User: The target is a HEPN domain-containing protein from Methanobrevibacter: MFTKLIYENKEDLIPDSCDDRCINSTIINRSYYSAYSYSSLWLNNKYNFKVKKSWDFINDNEQYKSEHRQVIDELKYKKQFTCSNKLMECKRIRNIADYEMFHDITDKDVENCFKNMEYIIKKLKLEL

The starting binder is a nanobody, numbered sequentially: QVQLVESGGGLVQAGGSLRLSCTASGRTSIFRYRAWFRQAPGKEREFLATVNWDDGSTYYMDSVKGRFTISRDKGKNTVYLQMDSLKPEDTAVYYCTASPFYDLLLAYWGQGTQVTVSS

Structure prediction before any mutation:
């Protein structure tokens, strides 16, 4: 389904100005957001889970949690401990890529995030 | 860093066959998709076929289905395009790609190999 649409809309994809760190950060970000979005979809479809917005925490007089942390924690509550840990690891690496420009992003970091994404998508898909 | 080198292009008469090769080197472990494109003079780049590196599943555009076959040799880190029943309209520069994702956003491209089909 996606293959036909994407390949039929052929575009040059690596801009000349994107260096190796830019490429690695993009792979990490795509990997993380794919894993996060899929996990959120899986939790919604199976358990009707929806992330809580910041103003809902105030209205309910509760300690604030980010939407990404809510998904990670909910995976844990649903006994998906490995997926929860892998998603959290990808989130940490994505934060380094986005906010700590002086820290190296290694080839191993990229591979780990990508493989964590693949694990999560395969594991949660099998349970649907 | 991924480098892709195409080979096997050349001149062939209509009705003939060619086999293109594309060997990848560098950091290839996460590049799950290999694909072939072509570009004829004055035309936009055209997607032809793709193979999933891990499970070997394939997808072909209708324009080449039945005539072209994509395959892979994981040991040689090489993807192939077998082109049969070639027509003059198949004349183009043929490119291979490697991408970690199903789309082309982060695809590496080879420099291309010329295929010329004479009538």
């Amino acid at each position: 389904m996606f293959t036909k649409l994407i390949y039929e809309n052929k575009e040059d994809l690596i801009p000349d100005s994107c260096d190796d760190r830019c490429i690695n950060s993009t792979i990490i970000n795509r990997s993380y957001y794919s894993a996060y979005s899929y996990s959120s979809l899986w939790l919604n479809n199976k358990y009707n889970f929806k992330v809580k917005k910041s103003w809902d925490f105030i209205n309910d007089n509760e300690q604030y949690k980010s939407e990404h942390r809510q998904v990670i924690d909910e995976l844990k509550y649903k006994k998906q401990f490995t997926c929860s840990n892998k998603l959290m690891e990808c989130k940490r690496i994505r934060n380094i890529a986005d906010y700590e420009m002086f820290h190296d992003i290694t080839d191993k970091d990229v591979e780990n995030c990508f493989k964590n994404m693949e694990y999560i998508i395969k594991k949660l898909k099998l349970e649907l | 860093q991924v480098q892709l080198v195409e080979s096997g292009g050349g001149l062939v008469q209509a009705g003939g066959s060619l086999r293109l090769s594309c060997t990848a080197s560098g950091r290839t472990s996460i590049f799950r998709y290999r694909a072939w494109f072509r570009q004829a003079p004055g035309k936009e780049r055209e997607f032809l076929a793709t193979v999933n590196w891990d499970d070997g599943s394939t997808y072909y555009m209708d324009s080449v289905k039945g005539r072209f076959t994509i395959s892979r040799d994981k040991g040689k880190n090489t993807v192939y395009l077998q082109m049969d029943s070639l027509k003059p309209e198949d004349t183009a520069v043929y490119y291979c790609t490697a991408s970690p994702f199903y789309d082309l956003l982060l695809a590496y491209w080879g420099q291309g190999t010329q295929v010329t089909v004479s009538s």

Reply: All structures and binding effects here are computational inferences, not observations.

User: Is giving the binder Ile30→Glu, Arg32→Leu and Tyr59→Glu a neutral change?

Reply: No, it is predicted to be detrimental, and no reliable pose emerges. In the parent, Ile30 in CDR1 packs against target Ile27, Glu111 and Phe114, Arg32 forms a salt bridge with target Glu118, and Tyr59 in CDR2 rests on target Lys4. Putting an acid beside a hydrophobic patch while removing a salt bridge may explain the loss.

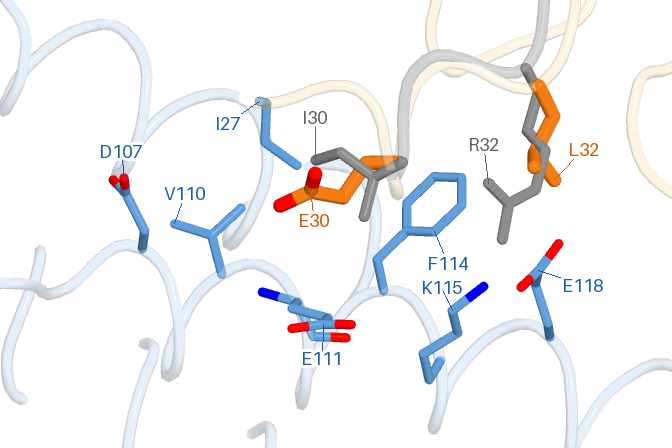
Ile30→Glu and Arg32→Leu near target Ile27, Phe114 and Glu118, with old side chains gray, new ones orange and target residues blue. Only one of the repeated predictions is pictured each time, with dashes for its possible hydrogen bonds; the text counts only contacts that most of the models share.

User: How would binding shift with Ser29→Val, Phe101→Asp and Tyr102→Asp?

Reply: It would likely weaken, with the pose becoming uncertain. The parent's Ser29 only grazes target Glu111, but in CDR3, Phe101 lies against target Ile27, Arg30, Phe114 and Met117, and Tyr102 against target Thr3. Small, charged aspartates are probably poor replacements for those rings.

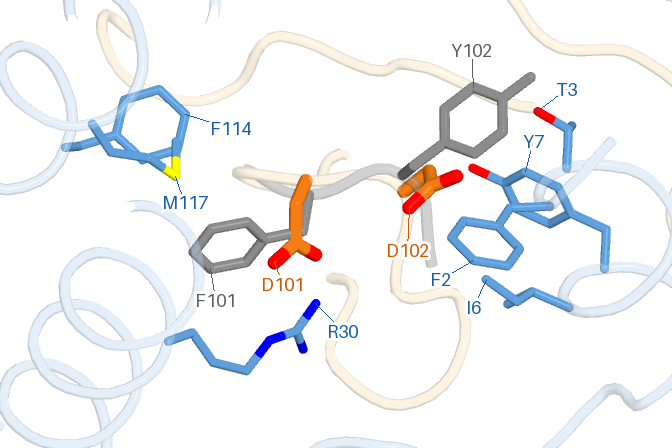
Phe101→Asp and Tyr102→Asp, overlaid on the parent's pose, near target Tyr7, Arg30 and Phe114.

User: Would Tyr102→Met, Asp103→Thr and Tyr108→Glu make a stronger or weaker candidate?

Reply: Weaker, the prediction suggests, and it finds no dependable pose. Threonine cannot reproduce Asp103's salt bridge to target Arg30. The design also gives up Tyr102's ring and Tyr108's light contact with target Ile23, so the cause stays open.

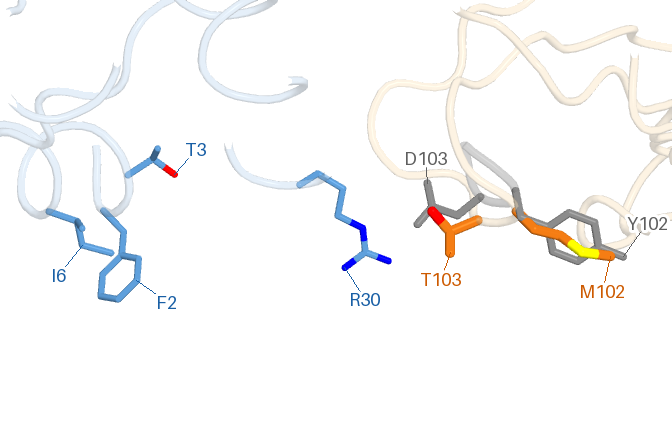
Tyr102→Met and Asp103→Thr near target Thr3, Ile6 and Arg30.

User: What consequence do Arg27→Ser, Asp54→Glu and Leu105→Ile have?

Reply: Predicted binding becomes stronger, and this design becomes the parent. Ser27 hydrogen-bonds to target Asp107, replacing arginine's salt bridge there and its hydrogen bond to target Asn24. Asp54 sits near the like-charged target Glu118, whereas Glu54 makes no steady contact, perhaps easing repulsion. Ile105 leaves target Arg30 for Ile6 and Asp12. The three contributions cannot be separated.

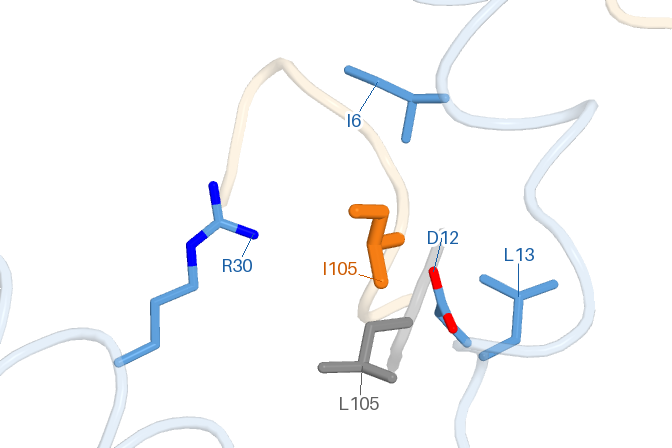
Leu105→Ile among target Ile6, Asp12, Leu13 and Arg30.

User: What are Ser29→Lys, Ile30→Leu and Phe101→Ile likely to do?

Reply: Likely diminish binding greatly, leaving no trustworthy pose. The parent's Ser29 hydrogen-bonds to target Glu111, while Ile30 and Phe101 both pack on target Phe114. Their replacements remain hydrophobic, so shape may matter at this patch.

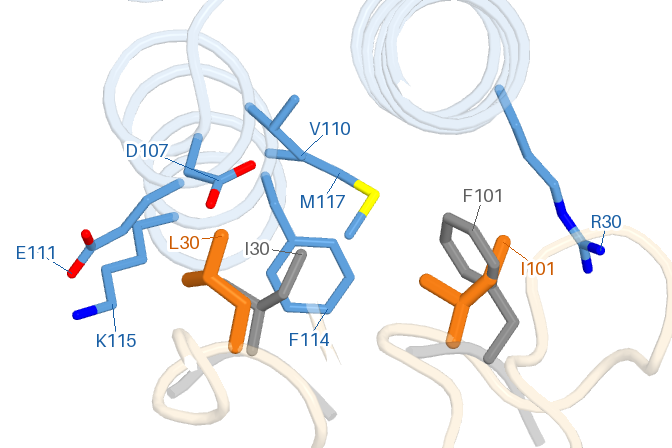
Phe101→Ile and Ile30→Leu, overlaid on the parent's pose, near target Glu111, Phe114 and Met117.

User: Are Arg32→Tyr, Asp103→Thr and Tyr108→Met neutral together?

Reply: No, they are predicted to be highly detrimental, and the binder cannot be confidently placed. The design removes the charges that pair with target Glu118 and Arg30, plus the ring against target Ile23. Losing two salt bridges at once is a plausible cause.

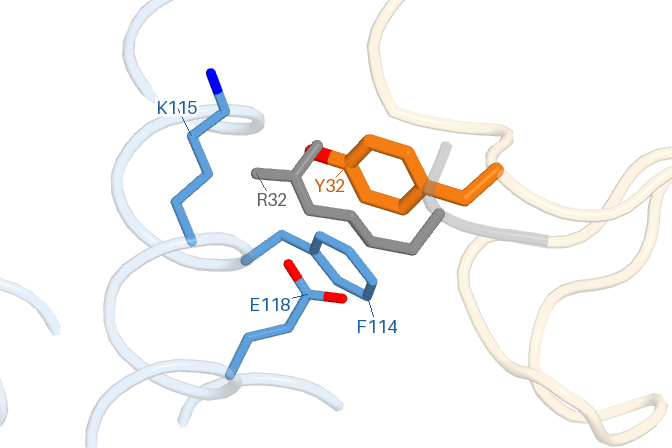
Arg32→Tyr near target Phe114, Lys115 and Glu118.

User: How would binding shift with Arg32→Lys, Ile105→Leu and Leu106→Gly?

Reply: It would probably strengthen greatly, making this the new parent. Lys32 keeps the salt bridge to target Glu118 but loses arginine's packing on target Phe114. The restored Leu105 packs on target Thr26 and Arg30. Leu106 presses on target Ile14, Thr26 and Ile27, while glycine only brushes target Ile23, Thr26 and Ile27. The pose shifts, bringing binder Tyr59 onto target Lys4 and Tyr7. Less bulk at 106 may let the binder settle, though no design tests that alone.

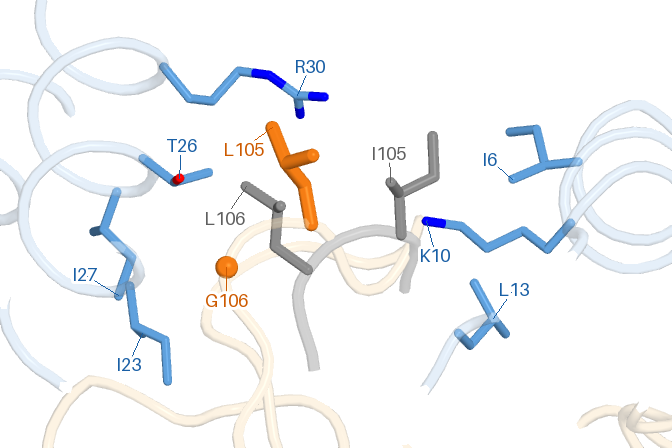
Ile105→Leu and Leu106→Gly near target Ile23, Thr26, Ile27 and Arg30.

User: Would Ser27→Arg, Tyr102→Phe and Leu104→Pro make a stronger or weaker candidate?

Reply: Much weaker, by prediction. Arg27 trades the hydrogen bond to target Asp107 for a salt bridge with target Glu111, and Phe102 keeps the backbone hydrogen bond to target Tyr7. Pro104 still touches Tyr7 but loses leucine's contact with target Lys10. Binder Thr50 and Tyr59 also leave Tyr7, and Asp103 loses a backbone hydrogen bond to Lys10, so proline may be distorting the loop.

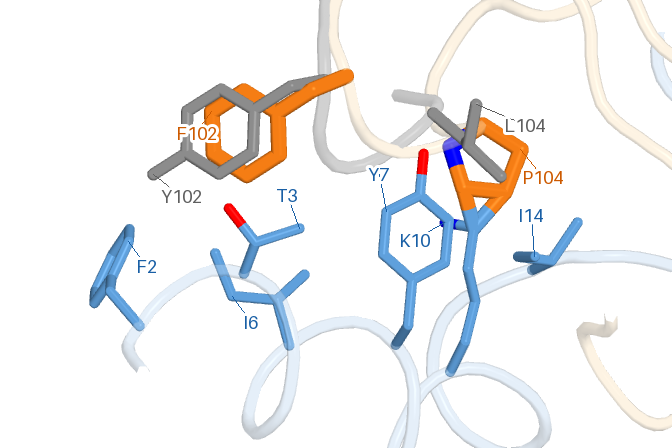
Tyr102→Phe and Leu104→Pro near target Thr3, Tyr7, Lys10 and Ile14.

User: What consequence do Ser27→Arg, Tyr102→Pro and Leu105→Glu have?

Reply: Modelled binding becomes much weaker. Arg27 again pairs with target Glu111, and Glu105 turns leucine's packing on target Arg30 into a salt bridge. Pro102 keeps the backbone bond to target Tyr7 but loses the packing on target Ile6. The new charge pairs apparently cannot offset reduced hydrophobic contact or a constrained loop.

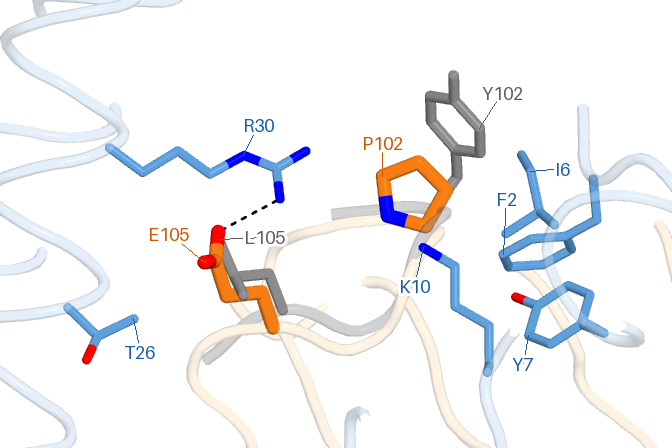
Leu105→Glu and Tyr102→Pro near target Ile6, Tyr7, Thr26 and Arg30.

User: What are Ser29→Phe, Ile30→Leu and Pro100→Glu likely to do?

Reply: Likely diminish binding sharply, with no convincing pose. Phenylalanine cannot make Ser29's hydrogen bond to target Glu111, and Ile30 is again reshaped. Pro100 packs on target Ile27 and Phe114, a nonpolar surface that probably suits glutamate poorly.

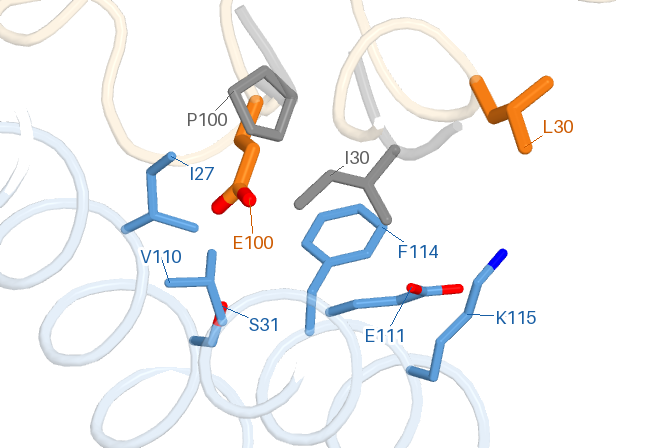
Ile30→Leu and Pro100→Glu, overlaid on the parent's pose, near target Ile27, Glu111 and Phe114.

User: Is the combination of Ser27→Lys, Ile30→Leu and Phe31→Val neutral?

Reply: No, it is predicted to be very detrimental, and the pose is unresolved. It replaces Ser27's hydroxyl at target Asp107 and Phe31's ring on target Ile27. Ile30→Leu recurs in designs that fare badly, which makes it suspect, but it never appears alone.

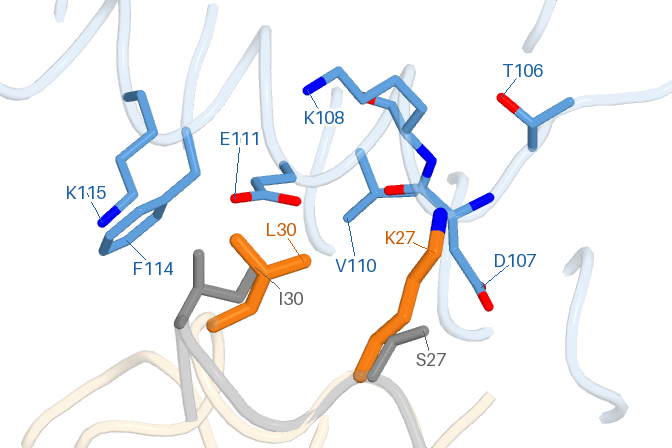
Ile30→Leu and Ser27→Lys, overlaid on the parent's pose, near target Asp107, Glu111 and Phe114.

User: How would binding shift with Ser27→Arg and Lys32→Asn?

Reply: It would probably not shift much, so the parent stays. Arg27 gives up serine's hydrogen bond and pairs with target Glu111, though near the like-charged target Lys108. Asn32 loses the salt bridge to target Glu118, while binder Asp103 gains one with target Lys10. These effects may cancel, and they suggest that the earlier Arg27 designs suffer mainly from their CDR3 substitutions.

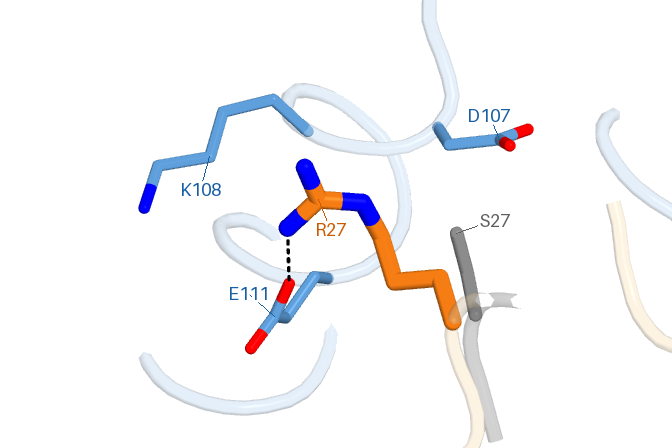
Ser27→Arg near target Asp107, Lys108 and Glu111.

User: Would Phe101→Gln, Leu104→Asp and Ala107→Val make a stronger or weaker candidate?

Reply: Far weaker, it seems from the prediction, which yields no reliable pose. Polar groups replace Phe101 on the target's Ile27 and Phe114 patch and Leu104 against target Tyr7. That probably matters more than enlarging Ala107, which hardly reaches target Ile23.

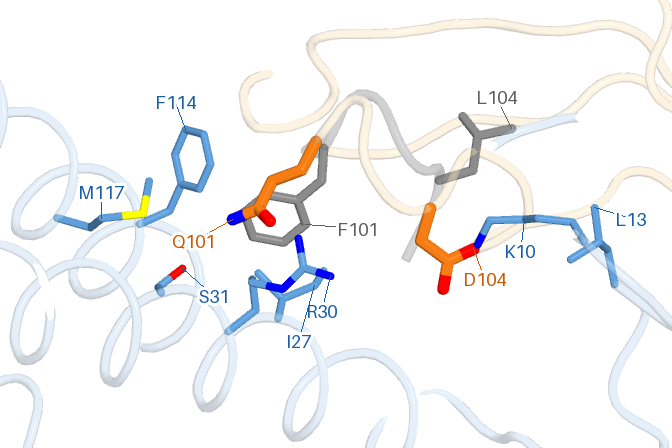
Leu104→Asp and Phe101→Gln, overlaid on the parent's pose, near target Lys10, Ile27 and Phe114.

User: What consequence do Ser27→Pro and Leu104→Thr have?

Reply: Expected binding becomes much weaker. Pro27 touches target Asp107 without serine's hydrogen bond. Thr104 only skims target Tyr7 and Ile14, where leucine packs on Tyr7 and Lys10. Binder Phe37 gains contact with Tyr7, but Thr50 and Tyr59 lose it, as in the Pro104 design, hinting that Leu104 organizes this region.

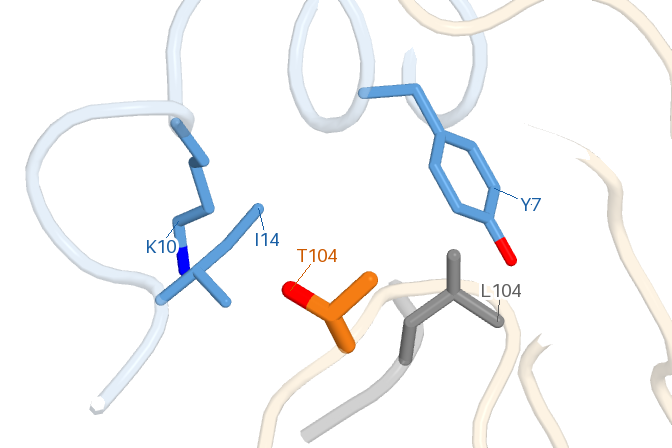
Leu104→Thr near target Tyr7, Lys10 and Ile14.

User: What are Trp53→Ala and Gly106→Ala likely to do?

Reply: Likely enhance binding, and both are kept. Neither residue at CDR2 position 53 contacts the target steadily. Ala106 turns glycine's faint contact into packing on target Thr26 and Ile27. Binder Ile30 also regains target Ile27, and Tyr108 hydrogen-bonds to target Asp20. The added methyl plausibly fills a small gap, though removing tryptophan could help indirectly.

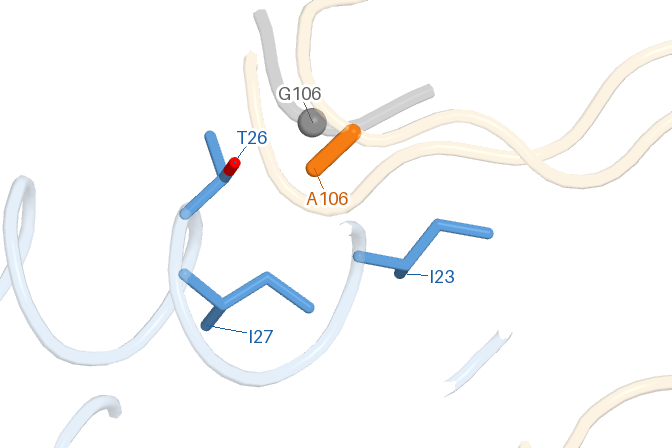
Gly106→Ala near target Ile23, Thr26 and Ile27.

User: Which design is best overall, and what does this target want?

Reply: That last design, which has a confidently modelled interface and is predicted to bind far better than the start. It carries Arg27→Ser, Arg32→Lys, Trp53→Ala, Asp54→Glu and Leu106→Ala: QVQLVESGGGLVQAGGSLRLSCTASGSTSIFKYRAWFRQAPGKEREFLATVNAEDGSTYYMDSVKGRFTISRDKGKNTVYLQMDSLKPEDTAVYYCTASPFYDLLAAYWGQGTQVTVSS

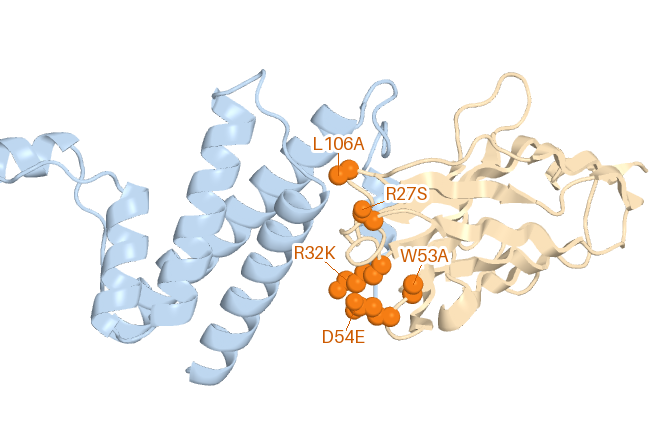
The final complex, with the target pale blue, the binder pale orange and side chains that differ from the start as orange spheres.

Although substitutions always come in groups, the predictions favor a hydrophobic center, with binder Ile30, Pro100 and Phe101 on target Ile27 and Phe114, and Phe31 also on Ile27. They favor Tyr102 against target Ile6, Leu104 on target Tyr7 and Leu105 on target Thr26 and Arg30, with a small residue, apparently best alanine, at binder position 106.

Around that center, they favor an acid at binder position 103 for target Arg30, and serines at 27 and 29 for target Asp107 and Glu111. Lys32 suits target Glu118, though that pairing appears replaceable. They disfavor designs that put polar or charged groups on the hydrophobic patches, replace Phe101 or Leu104, or introduce proline at 102 or 104, even when new salt bridges form.